Target, a bacterial PIN domain-containing protein: MIWFYLDPSAWVKRYAAEPGSEVMDALWEAFTRGQGRAFCGWLGFSELVWVLQRWRNRRGQDEEAFRTVYWQFRQDCQQVVWCSLSWQQVQASVSWIVRYNLNATDALHLQLALEQASLGNGEVWLVSSDRRLVRAARSESLKSLDPEYCVIDTVKEIFG

Starting binder, a nanobody: EVQLVESGGGLVQAGGSLRLSCAASGFSIKHRMVYWYRQAPGKEREWVAAILSANIIVYADSVKGRFTISRDNSKNTVYLQMNSLKPEDTAVYYCNVADFYADDGDGDYWGQGTQVTVSS

The site comprised target residues S9 to D25 and V51 to Q72, mostly helical, with loops at A16 to P19 and G60 to D62. It combined nonpolar side chains (V12, A16, V51, W55) with charged ones (E18, D25, R54, R58, R59). Numbering is sequential along each chain and follows no antibody scheme. All structures were modelled, and effects on binding were predicted from those models rather than measured. Each design was made from the best one so far, called the baseline.

A54H, in the binder's CDR2, was expected to weaken the complex. The alanine had only grazed target D25, and the histidine variant could not be placed reliably, so contacts did not explain the loss. The starting binder remained the baseline.

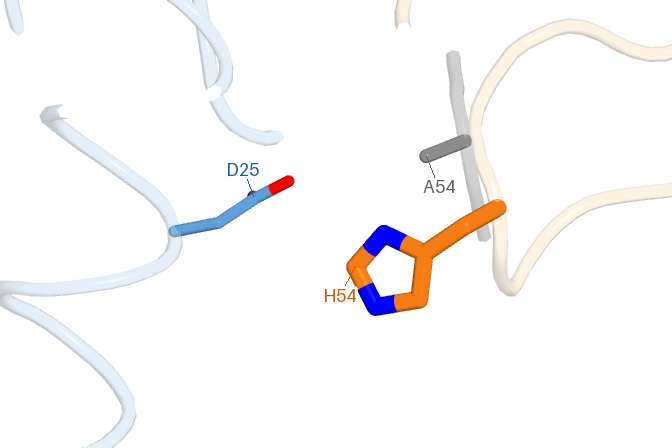
A54H near target D25, with the old side chain in gray, the new one in orange and the target in blue. The close-ups each come from a single predicted structure, whose polar contacts are dashed; the discussion ignores those that don't recur across predictions.

With M33I, in CDR1, predicted affinity increased. Methionine had rested against target A16 and W55, while the shorter, branched isoleucine kept only A16. Elsewhere, binder F100 gained contact with target L52, binder Y101 reached target V51, and binder D103 formed a salt bridge with target R54, although binder S53 lost target Y15. The benefit may therefore have come from a better seating of CDR3. M33I was carried forward.

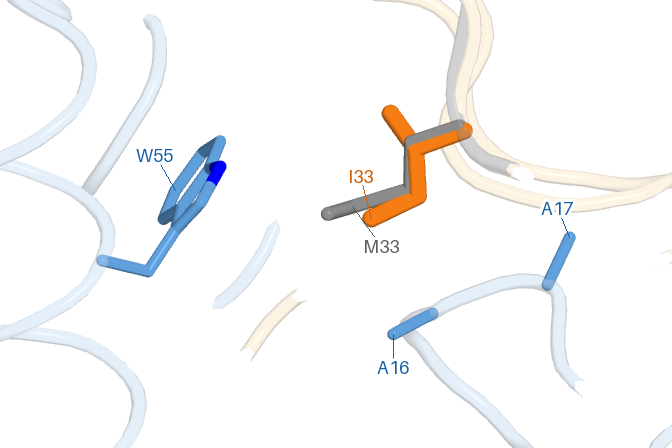
M33I with target A16, A17 and W55.

According to the prediction, the Y101R design bound far worse than the baseline. This CDR3 tyrosine had lain against target V12 and V51. Exchanging its ring for a charged group beside two valines may have been costly in this background, but the model gave no dependable arrangement in which to check that. The baseline stood.

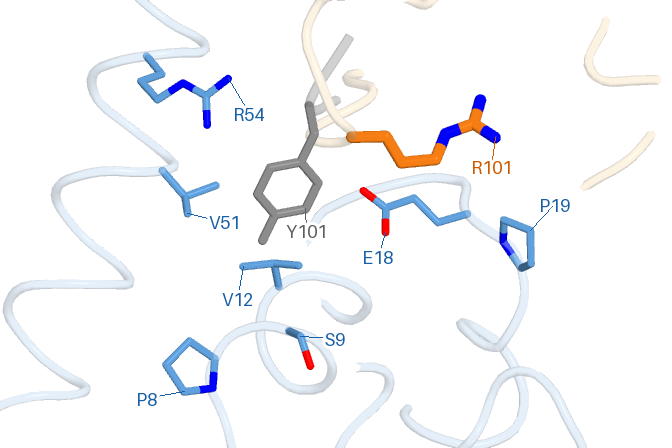
Y101R among target residues including S9, V12, E18 and V51.

Where L52I was made, in CDR2, computed affinity slipped. Both isomers made a backbone hydrogen bond with target A17 and touched target W55. The differences lay elsewhere: binder Y37 lost its hydrogen bond to the backbone of target R59, and binder W47 parted from target Q61 and A65. New contacts with target V69 and E18 apparently did not make up for these framework losses. Leucine was kept.

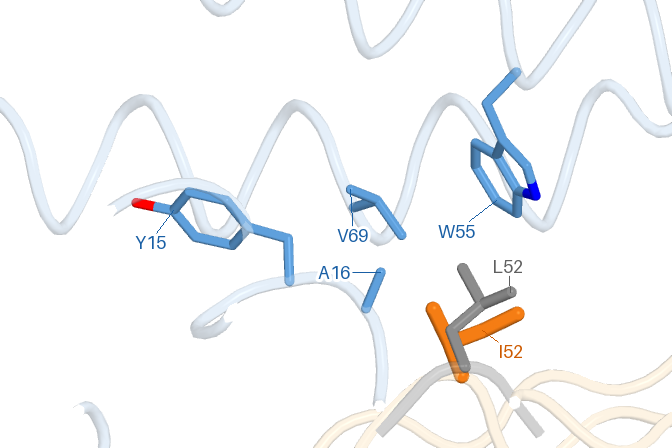
L52I with target Y15, A16, W55 and V69.

H31Y and Y35Q in CDR1 were combined with A98Q in CDR3, and predicted binding worsened sharply. Binder H31 had lain against target E18 and P19, binder Y35 had hydrogen-bonded to target W55 and leaned on R59, and binder A98 had just brushed that same arginine. No trustworthy structure emerged for this design, and the loss could not be assigned to any one replacement. None was kept.

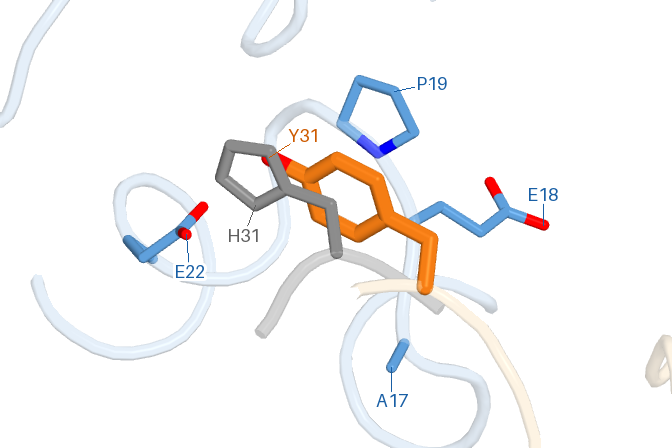
H31Y with target A17, E18, P19 and E22.

D103G, in CDR3, was predicted to impair binding. The aspartate had formed salt bridges with target R54 and R58, whereas glycine made only glancing contact with R58. Removing a negative charge from beside two arginines was the likely cost, perhaps along with added loop flexibility. The aspartate stayed.

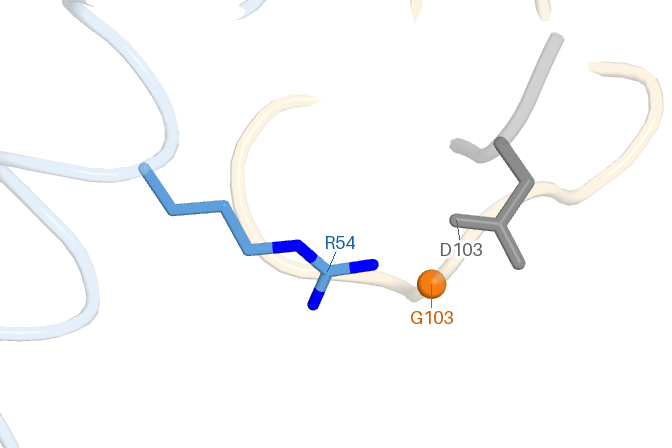
D103G near target R54, with the old binder overlaid on the new pose.

D108T, also in CDR3, was expected to weaken the complex. The aspartate had paired with target R59, while threonine found no lasting partner, and binder F100 also lost contact with target L52. The broken salt bridge was not necessarily the cause, since a branched threonine might also have altered how the loop sat. The baseline was unchanged.

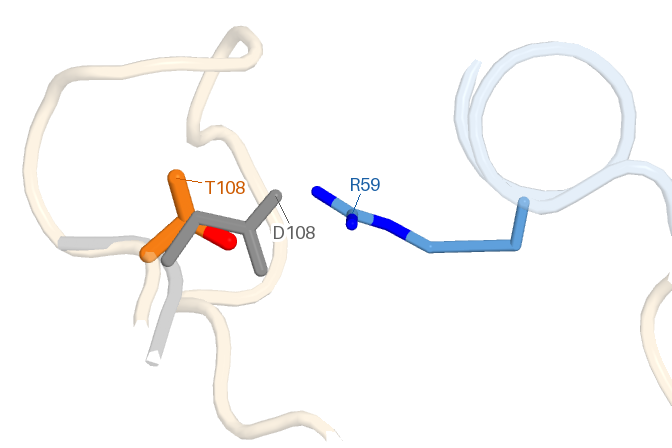
D108T near target R59.

With D99E, in CDR3, predicted affinity decreased. Neither acid contacted the target consistently, and the only contact change was a gain, between binder S53 and target Y15. The contacts left this result unexplained, and the replacement was dropped.

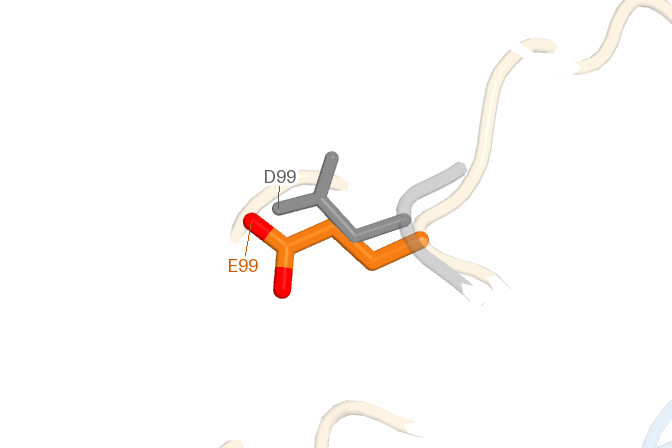
D99E, with no target residue near enough to be drawn.

According to the prediction, the design combining R32K, N55R and Y101R bound better than the baseline. Binder position 32 skimmed target A17 both before and after. Binder N55 had lacked a steady partner, but arginine there formed a salt bridge with target D25 and a hydrogen bond to the backbone of target R14, despite that residue's like charge. At binder position 101, tyrosine's contacts with target V12 and V51 gave way to a salt bridge with target E18 and a hydrogen bond to the backbone of target S9, close to the positive target K13. Binder F100 lost contact with target L52.

The new charge pairs plausibly helped, though no single replacement could be credited. Y101R alone had fared far worse, so its effect seemed to depend on the accompanying changes. All three entered the baseline.

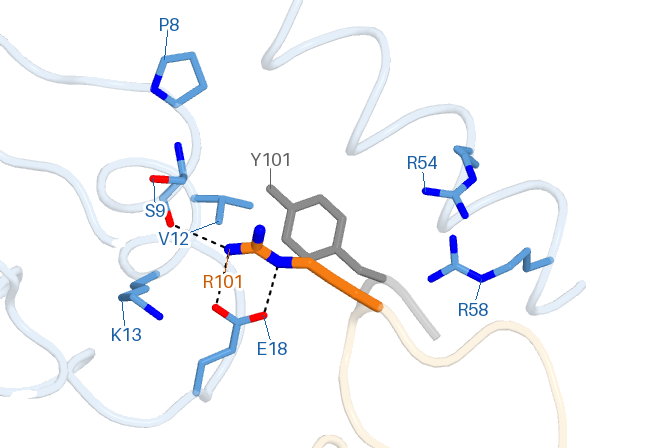
Y101R among target residues including S9, V12, K13 and E18.

Where Y35L was made, in CDR1, modelled affinity was roughly preserved. Leucine still leaned on target R59 but could not hydrogen-bond to target W55. Meanwhile binder I33, S53 and I56 gained contacts with target W55, A16 and V69, respectively. Perhaps the hydrogen bond mattered little, or the added packing offset its loss. The baseline kept tyrosine.

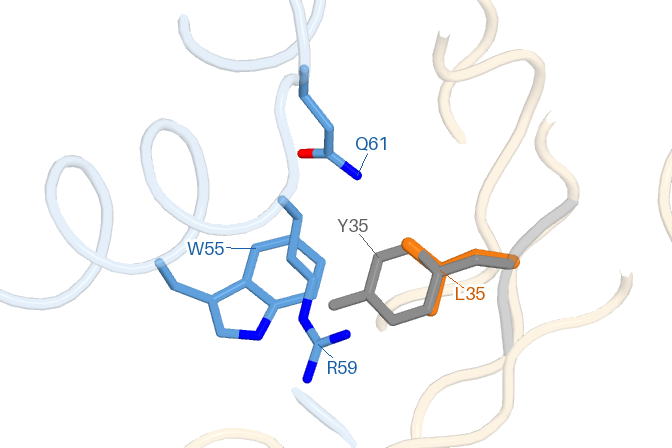
Y35L with target W55, R59 and Q61.

S53T, R55N and F100I were made together, and predicted binding worsened greatly. Threonine at binder position 53, like serine, made only marginal contacts. Returning binder position 55 to asparagine removed the bonds to target D25 and R14. Isoleucine at binder position 100 kept target V12, V51 and W55 and added Y15, but gave up A16, E18 and a backbone hydrogen bond to R58. Hydrogen bonds from binder H31 to target E22 and from binder D61 to target D62 also disappeared. Losing the salt bridge and the aromatic ring may both have mattered, but their shares could not be separated. The baseline stood.

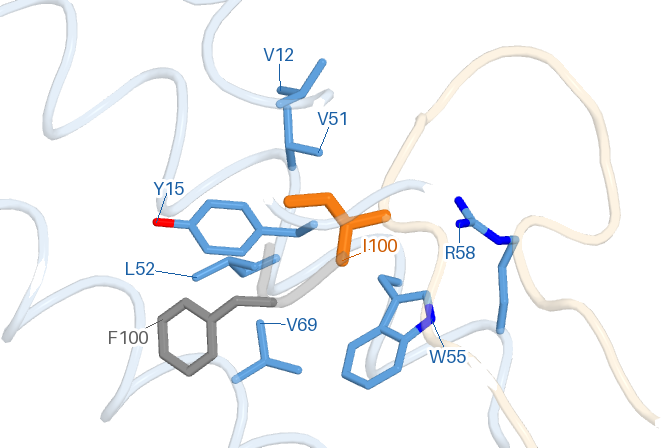
F100I among target residues including V12, Y15, V51 and W55, with the old binder overlaid on the new pose.

I33M, which restored the starting residue, was predicted to impair binding. Isoleucine had touched target A16, whereas methionine touched target W55. Binder S53 picked up target A16, and binder D61 lost its backbone hydrogen bond to target D62. These shifts offered no clear cause, but isoleucine had now been preferred in two backgrounds, and it stayed.

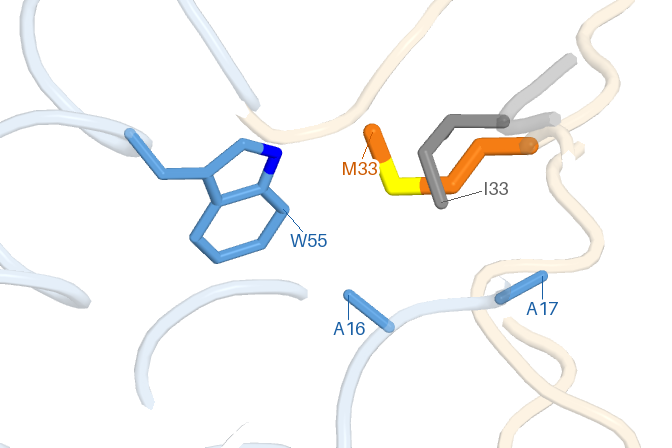
I33M with target A16, A17 and W55.

L52Y was expected to weaken the complex. Tyrosine retained leucine's backbone hydrogen bond with target A17 and its contact with W55, while also reaching target V69 and hydrogen-bonding to target Q61. Packing grew elsewhere too, although binder D61 lost its bond to target D62. The added contacts did not account for the outcome; with isoleucine also disfavored, the position may simply have suited leucine's shape. Leucine was kept.

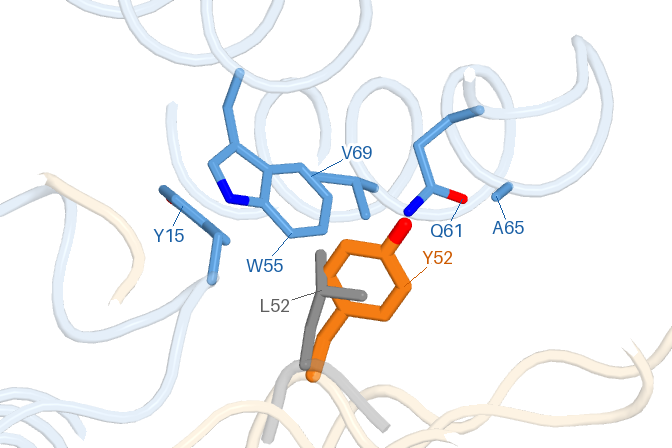
L52Y with target Y15, W55, Q61, A65 and V69.

With S53N, in CDR2, predicted affinity increased. Serine had only brushed target R14, Y15 and A17. Asparagine hydrogen-bonded to the backbone of target R14 and settled against A16, suggesting that its longer polar side chain spanned a gap that serine left in this baseline. S53N was carried forward.

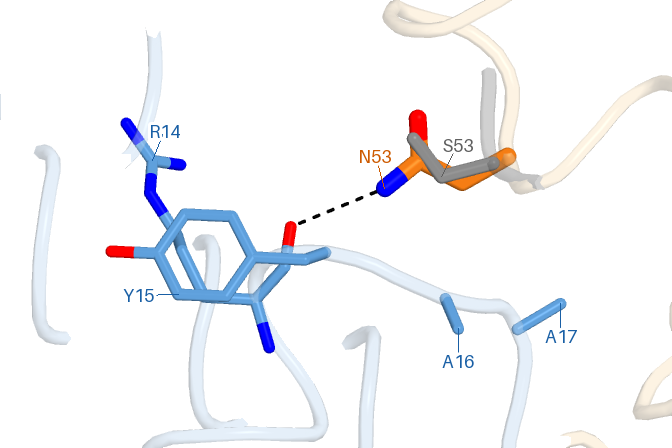
S53N with target R14, Y15, A16 and A17.

According to the prediction, the D108A design bound about as well as the baseline. The salt bridge with target R59 gave way to a faint contact, and binder N53 lost its packing against target A16. That salt bridge thus appeared dispensable, and the earlier loss with threonine may have reflected its shape or the different background. The aspartate was retained.

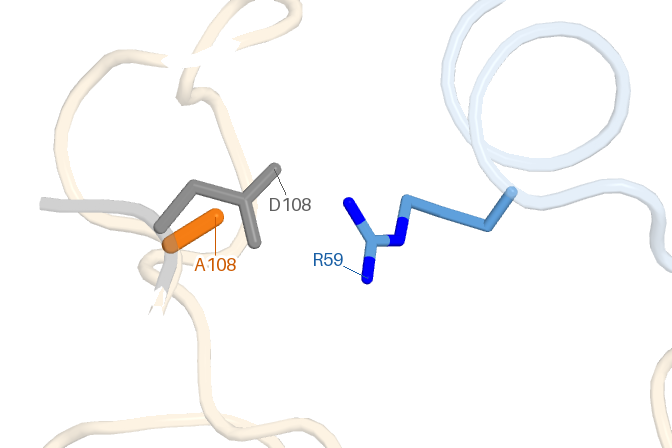
D108A near target R59.

The best design overall carried R32K, M33I, S53N, N55R and Y101R. Its interface was modelled with confidence, and it was predicted to bind far better than the starting nanobody.

Final sequence: EVQLVESGGGLVQAGGSLRLSCAASGFSIKHKIVYWYRQAPGKEREWVAAILNARIIVYADSVKGRFTISRDNSKNTVYLQMNSLKPEDTAVYYCNVADFRADDGDGDYWGQGTQVTVSS

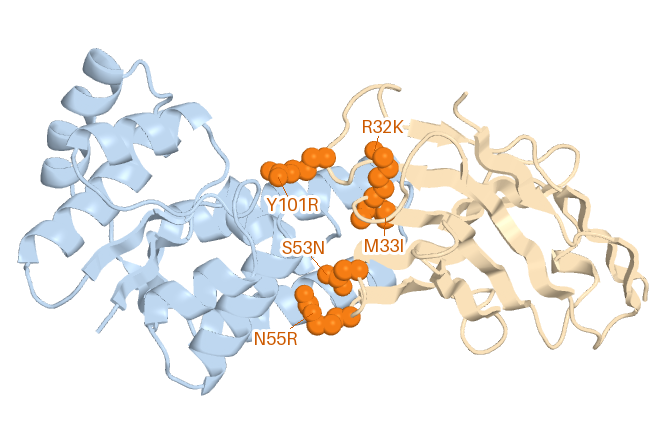
The final complex, with the target in pale blue, the binder in pale orange and the side chains that differ from the start as orange spheres.

For this target, the predictions favored a nonpolar core with closely matched shapes. Aromatic binder F100 covered target V12, A16, V51 and W55, binder I33 met target A16 and A17, and binder L52 lay against target W55 and V69. Around that core, they favored complementary charges and hydrogen bonds to the target's backbone: an amide at binder position 53 for the backbone of target R14, an acid at binder position 103 for target R54, and arginines at binder positions 55 and 101, introduced together with K32, for target D25 and E18. Framework contacts from binder Y37 and W47 also seemed worth preserving.

Binder position 35 tolerated leucine, and position 108 tolerated alanine but not threonine. The predictions argued against methionine at 33, isoleucine or tyrosine at 52, histidine at 54, glutamate at 99 and glycine at 103. The largest predicted losses came from Y101R on its own, from H31Y with Y35Q and A98Q, and from S53T with R55N and F100I.